# Designing a helical minibinder against a DjlA N-terminal domain protein

The target was a protein from Lentisphaerota annotated as containing a co-chaperone DjlA N-terminal domain. The sequence used may represent just one domain of it.

Target sequence: MQPFDAQRFYGEISLAVTAFFSLNDKESLLIVGDLLGCLAEEADVLAQHADTPATARYQLAYDNLATVAKKLQINELLAMLNRLAKCDSPAHTGERKRVINEILKQLDAARALHSF

The binding site was mostly helical. On the target, the aromatic pair F20 and F21 led into a loop carrying S22 and L23. A stretch from E27 to E42 mixed acidic and hydrophobic side chains, and another helical surface presented L60, D63, N64, T67, V68 and K71. A 94-residue minibinder met this site with its first and third helices.

Starting binder: DPEDLVEELADRLEDIFEVLLDIIRRIRKYRDGDDDDADDAIERFIDFFEELLDEFIDEEYEDPDDVERRYRRFAFKLFNRFIRVWRFLRRAAR

Predicted complex (target, then binder):
Amino acid sequence: MQPFDAQRFYGEISLAVTAFFSLNDKESLLIVGDLLGCLAEEADVLAQHADTPATARYQLAYDNLATVAKKLQINELLAMLNRLAKCDSPAHTGERKRVINEILKQLDAARALHSF
Amino acid sequence: DPEDLVEELADRLEDIFEVLLDIIRRIRKYRDGDDDDADDAIERFIDFFEELLDEFIDEEYEDPDDVERRYRRFAFKLFNRFIRVWRFLRRAAR
């Protein structure tokens, strides 16, 4: 299947912000950058603790990302987080790191598209 | 009718605030145990919203477009304060 598209991911987040705040596209742009930054900060915590997913720091970052994705209906992010939740044992460390890196890559790409 | 739209959009602001507050309370968990600065920041966020909502409801509006413009300004204020509180709570956890 087609790999994740950064333009589509950015568009989904922009639409989610528009729907959640009942704003127009122009106003939503003012908000999207800050939200992407906060999401990337949480994903960085996952990466920092990717070897130890049982730690409170990792679990809190996961829960925070999942709550935001659910509440704002950012479905592609939630899908990646659901895959991440299945990578909870030492045998899954390689896959866990790959999923976390994909989340960061998509967030960074969306931030680059937003800025330019 | 401006007054009907004000009631509708005030309900919307309340719904938004509830979701944002839930997120803030989860971010608060990065701070261990008793943390008066974190609890004060959350209380100030709640007080900020209560004042913002009162101001939105009490304002006199000429027409529905004016209500919508003011709603959008207040939604921005609410979001910007949410981001500041989020970043404050996260920074102290580092």

All structures and outcomes here were computed, so every statement about binding is a prediction with no affinity measurement behind it. A script chose the edits, and each mutant was built from and compared with the parent sequence, meaning the best design up to that point.

## The target's acidic side chains and their neighbours

R90M, in the binder's third helix, underperformed in silico. The arginine had formed a salt bridge with target E42 and a hydrogen bond to the backbone of target E41. Methionine still lay against E42, but an uncharged side chain with no donor could keep neither polar interaction, which probably explained the decline.

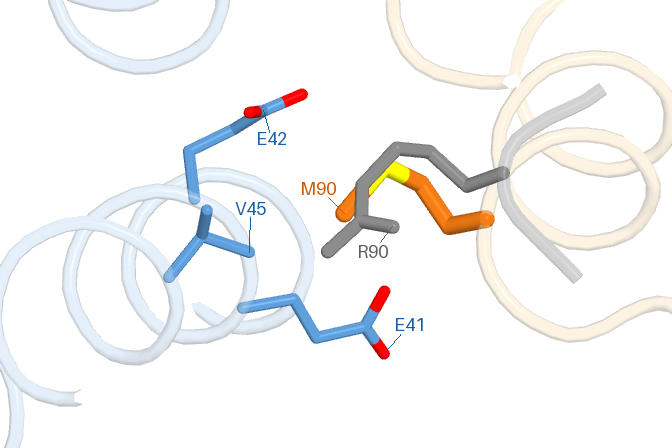
R90M beside target E41, E42 and V45, with the old side chain in gray, the new one in orange and target residues in blue. The close-ups each come from a single predicted structure, whose polar contacts are dashed; the text follows the consensus of the predictions, so the two can differ.

R72L, further back along the same helix, was predicted to be severely damaging. Arginine had rested against target L23 and E27 and paired with the charge of E27. With leucine, the binder could not be placed reliably, so there were no new contacts to inspect. The loss of a long, positive side chain beside a glutamate was a plausible cause.

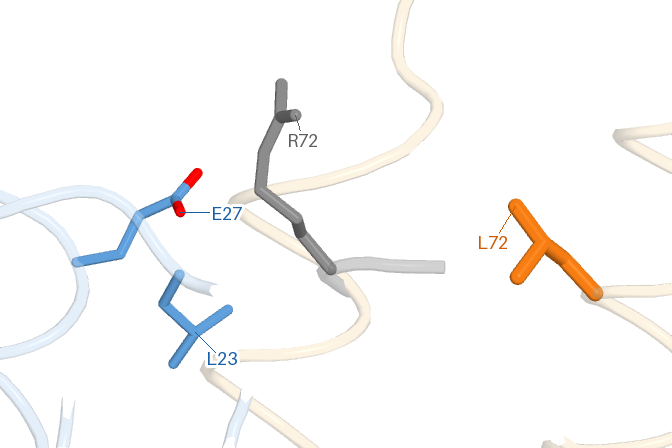
R72L overlaid on the parent pose, with target L23 and E27.

The double mutant Y30F/W86T underperformed by a wide margin in silico. Binder Y30, in the first helix, had touched target L60 and hydrogen-bonded to E42 and the backbone of A61. Binder W86, in the third, had covered target C38, E42 and V68. The edits removed a hydroxyl and a large ring together, and no dependable complex emerged. Either loss could have been responsible.

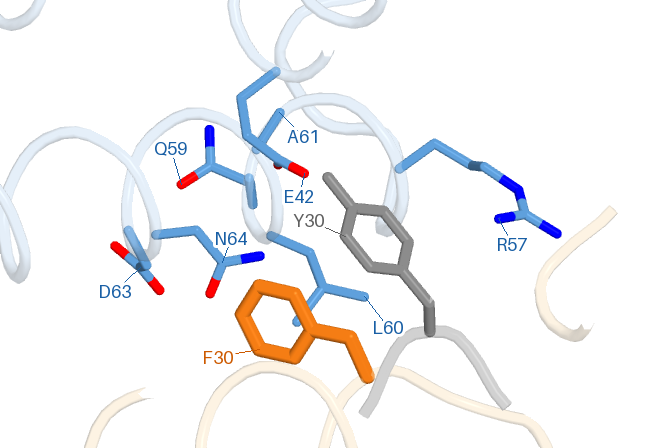
Y30F overlaid on the parent pose, with target E42, R57, Q59, L60, A61, D63 and N64.

F76D was predicted to be highly damaging. This third-helix phenylalanine had sat against target L30 and I31, and the mutant's binding mode was left uncertain. Aspartate likely failed on both shape and charge, offering little hydrophobic surface while bringing a carboxylate near target E27.

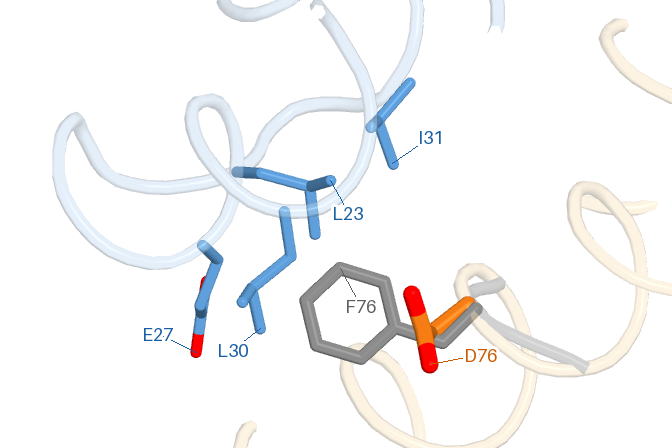
F76D overlaid on the parent pose, with target L23, E27, L30 and I31.

## Along the first helix and across to the third

K29F underperformed the parent sequence in silico. The lysine had leaned on target L60, whereas phenylalanine found no consistent partner. Nearby, binder I27 lost touch with target N64, although binder W86 gained a hydrogen bond to target E42. A flexible lysine could apparently reach L60 in a way that the rigid ring could not.

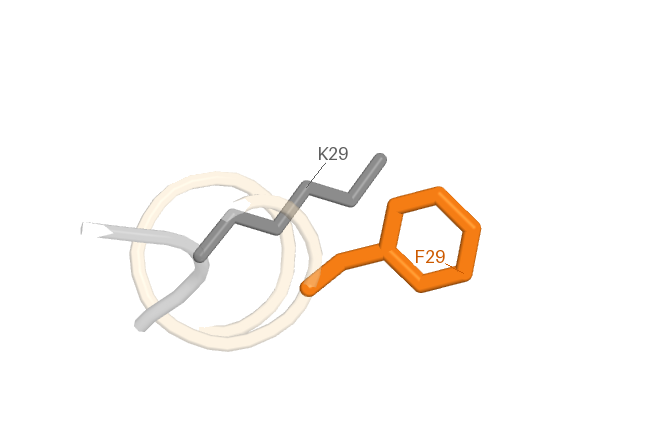
K29F with the old binder overlaid on the new pose, where no target residue was near enough to draw.

L20Y/R72K was predicted to be damaging. At binder position 20 in the first helix, tyrosine contacted target F21 where leucine had contacted F20. Lysine at 72 kept the arginine's contacts with target L23 and E27, salt bridge included. Further along the first helix, R26 shifted its packing from target T67 to D63, while I27 and Y30 picked up target L60 and Q59 respectively. The bulkier tyrosine may have nudged the helix, but neither edit was tested alone.

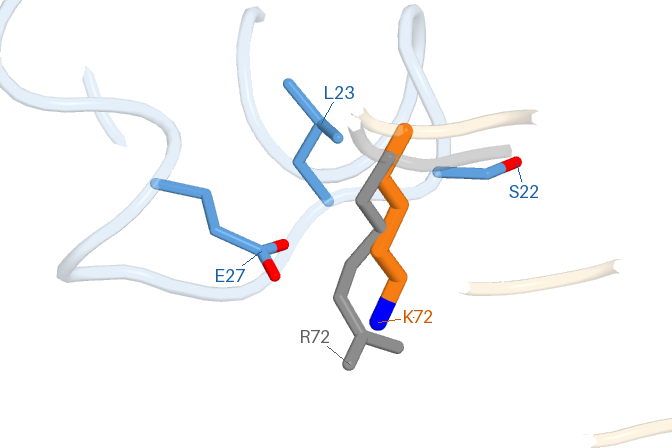
R72K with target S22, L23 and E27.

D22E/F79Y outperformed the parent sequence in silico and replaced it. Binder D22, in the first helix, had only grazed target T67 and K71; glutamate, longer by a methylene, formed a salt bridge with K71. In the third helix, tyrosine kept the phenylalanine's contacts with target F21, I31 and D34 and added hydrogen bonds to the backbone of I31 and L35. Binder L20 also reached target F21, and binder Y30 reached target R57. Both edits added polar interactions, so the credit could not be divided.

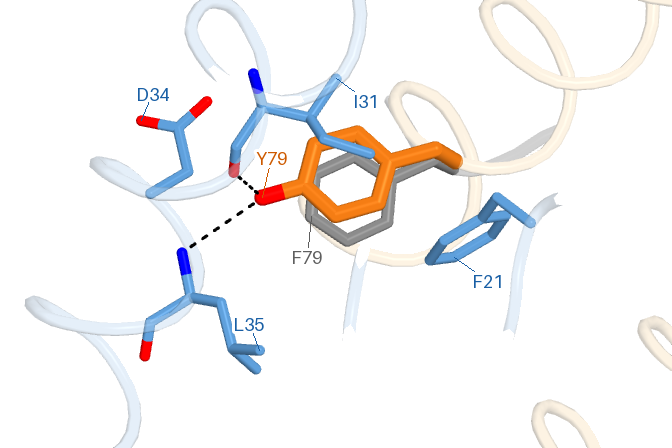
F79Y with target F21, I31, D34 and L35.

## Around the target's aromatic pair and the adjoining helix

For I16Y, in the first helix, the prediction was strongly damaging. Tyrosine touched target F20 and F21 just as isoleucine had, but its neighbours were disturbed. Binder R12 lost its hydrogen bonds to the backbone of target A19 and F20, and binder L20 came away from F20. A new contact between binder F76 and target E27 did not compensate. The ring was probably too large for a spot that isoleucine already filled.

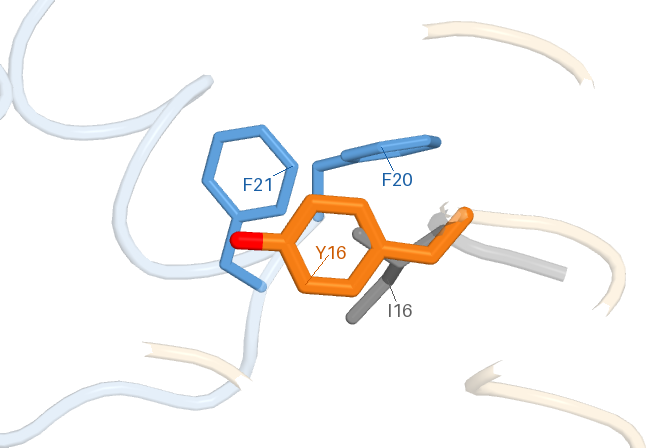
I16Y with target F20 and F21.

I83L underperformed heavily in silico. Both side chains lay against target D34 from the third helix, and the only contact lost was between binder L20 and target F20. Moving a side-chain branch can alter helix packing, but the contacts did not account for so large a drop.

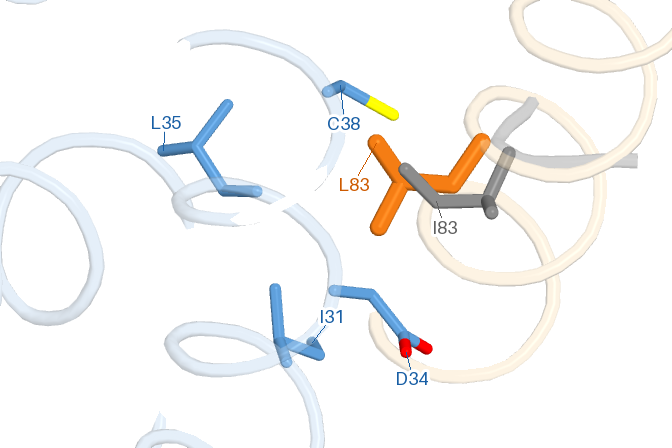
I83L with target I31, D34, L35 and C38.

A75V was predicted to be advantageous and was carried forward. Alanine at this third-helix position had hardly reached target F21 and L23. Valine settled against both, suggesting that it filled a small hydrophobic gap. Around it, binder F76 let go of target L30, and binder Y79 traded its backbone hydrogen bonds for one to target D34.

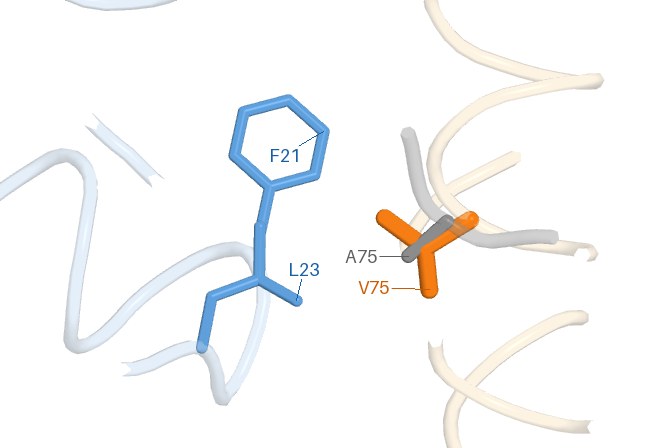
A75V with target F21 and L23.

Y71P fell far below the parent sequence in silico, with no trustworthy placement on the target. The binder's tyrosine had hydrogen-bonded to the backbone of target F21 and rested on S22. Proline could not offer that reach or donor, and having no backbone NH, it may also have distorted the third helix.

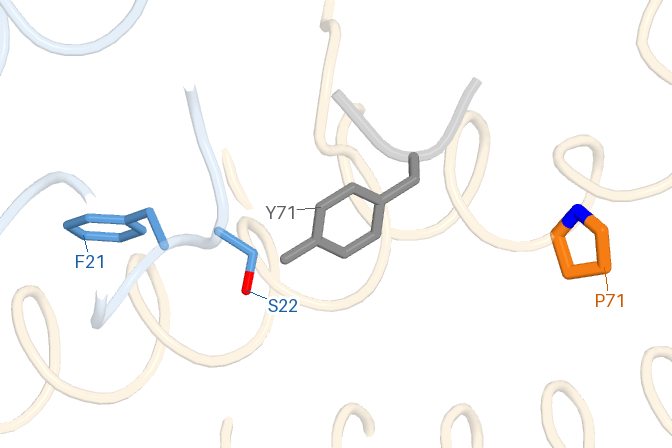
Y71P overlaid on the parent pose, with target F21 and S22.

## The surface between target L60 and E42

I27M outperformed in silico and became the parent sequence. Isoleucine at this first-helix position had touched the polar target N64. Methionine contacted target L60 instead, and binder W86 gained packing against target E42. The longer, more flexible side chain seemed to have found a better-matched hydrophobic partner.

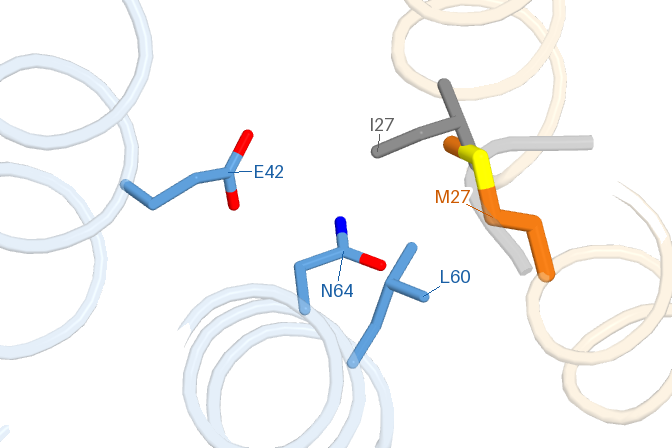
I27M with target E42, L60 and N64.

Y30Q was predicted to be damaging. By this stage, binder Y30 lay across target Q59, L60 and D63 and hydrogen-bonded to D63. Glutamine stayed against L60 and D63 but lost Q59 and the hydrogen bond. Binder M27 and W86 also parted from target L60 and N64 respectively, though binder R90 gained contact with target E41. The tyrosine may have steadied its neighbours as well as making its own contacts.

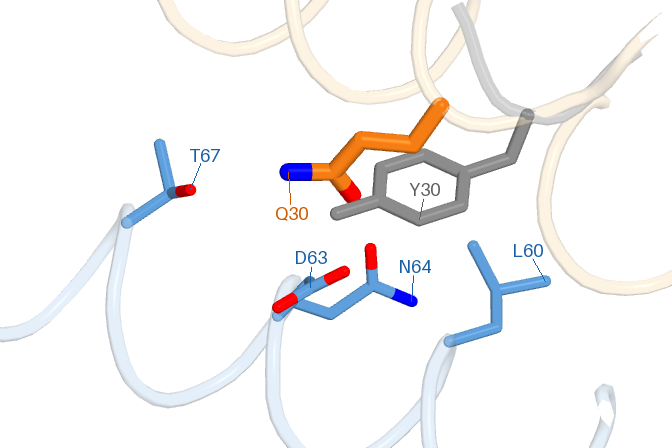
Y30Q with the old binder overlaid on the new pose, showing target L60, D63, N64 and T67.

W86Y was predicted to be tolerated, scoring about level with the parent sequence, which was retained. Tryptophan had spanned target C38, E42 and N64. Tyrosine kept C38 and hydrogen-bonded to E42, while binder Y30 lost its bond to target D63. The new polar contact may have offset those losses, so a different aromatic donor could serve here.

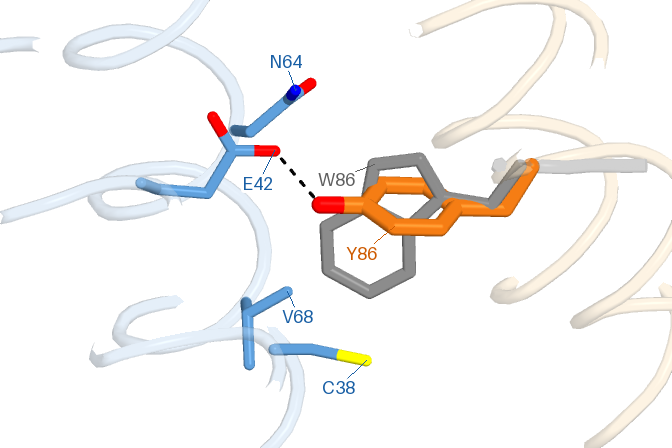
W86Y with target C38, E42, N64 and V68.

## From target K71 to the edges of the site

V19F underperformed sharply in silico. Valine in the first helix had fitted against target F20 and K71, and phenylalanine touched both plus V68. However, the salt bridge from binder E22 to target K71 disappeared, as did the hydrogen bond from binder Y79 to target D34. Binder R26 gained packing on target L60 and D63, while binder Y30 moved off D63 and onto A56. The ring appeared to win its extra contact by displacing the helix.

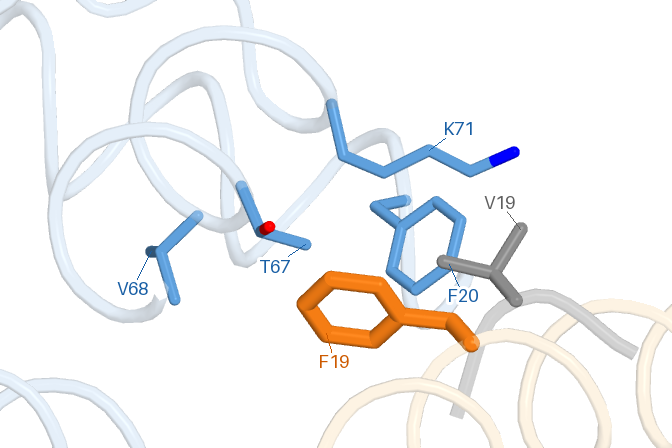
V19F with target F20, T67, V68 and K71.

V19F/R90M was predicted to be very damaging. Phenylalanine again reached target V68, and the bridge from binder E22 to target K71 again broke. M90 only brushed target E41 and E42, giving up the arginine's hydrogen bond and salt bridge. Binder R26 lost its salt bridge to target D63, though it gained a hydrogen bond to N64. Each edit had underperformed separately, and combining them brought no rescue.

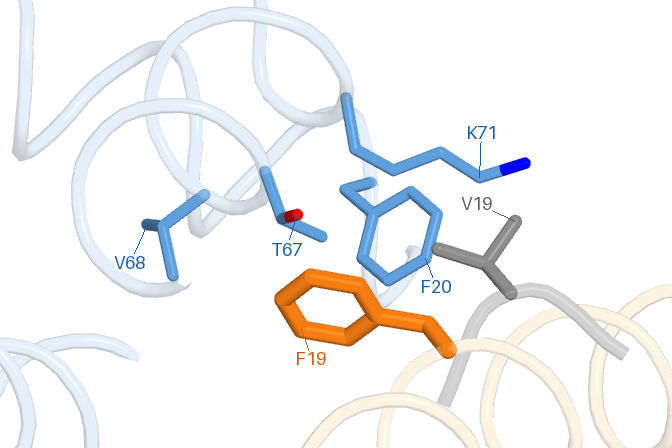
V19F in the double mutant, with target F20, T67, V68 and K71.

Y30D/Y71T greatly underperformed the parent sequence in silico. Aspartate at binder position 30 still touched target L60, but put a negative charge beside D63, where tyrosine had made a hydrogen bond. Threonine at 71 had no lasting contact with the target, forfeiting F21 and S22. Binder R12, M27 and W86 lost interactions too. Repulsion and lost reach were both likely contributors, though their shares could not be separated.

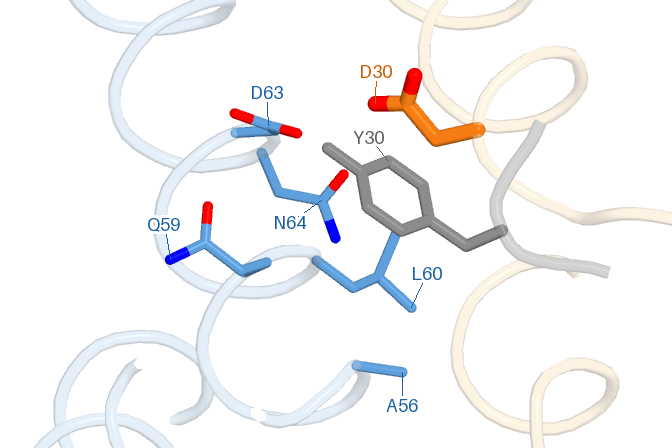
Y30D with target A56, Q59, L60, D63 and N64.

## The interface as a whole

The best design carried D22E/I27M/A75V/F79Y. It far outperformed the starting binder in silico, and its interface was predicted with confidence.

Final binder: DPEDLVEELADRLEDIFEVLLEIIRRMRKYRDGDDDDADDAIERFIDFFEELLDEFIDEEYEDPDDVERRYRRFVFKLYNRFIRVWRFLRRAAR

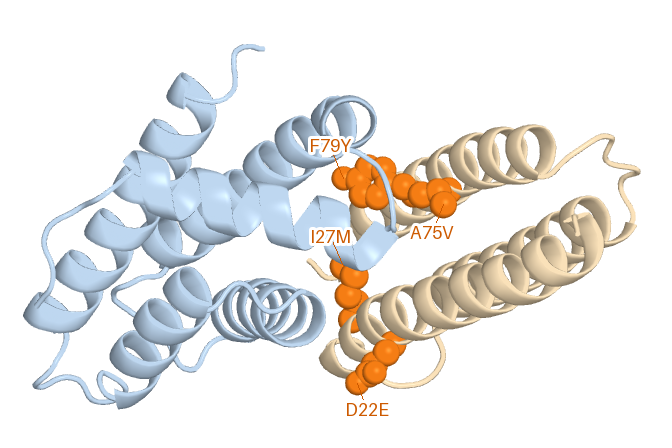
The final complex, with the target in pale blue, the binder in pale orange and side chains that differ from the start as orange spheres.

Around target F20, F21 and L23, the predictions favored closely fitted hydrophobic side chains: isoleucine at binder position 16 and valine at 19 and 75. A small step up from alanine helped at 75, but aromatic rings at 16 and 19 were costly. Methionine at 27 suited target L60, and phenylalanine at 76 covered target I31. Isoleucine was preferred at 83, for reasons that remained unclear.

Around that core, the favored designs used complementary charges: binder R72 for target E27, R90 for E42 and E22 for K71, with R26 and R87 pairing with D63 and D34. They also kept aromatics able to hydrogen-bond, with tyrosine at 30, 71 and 79 and either tryptophan or tyrosine at 86. The support for E22 and Y79 came only from their joint introduction.

The predictions argued against removing the positive charge at binder positions 72 or 90, placing aspartate near the target's acidic residues, replacing the tyrosines at 30 and 71 with smaller side chains, and adding bulk where the fit was already close.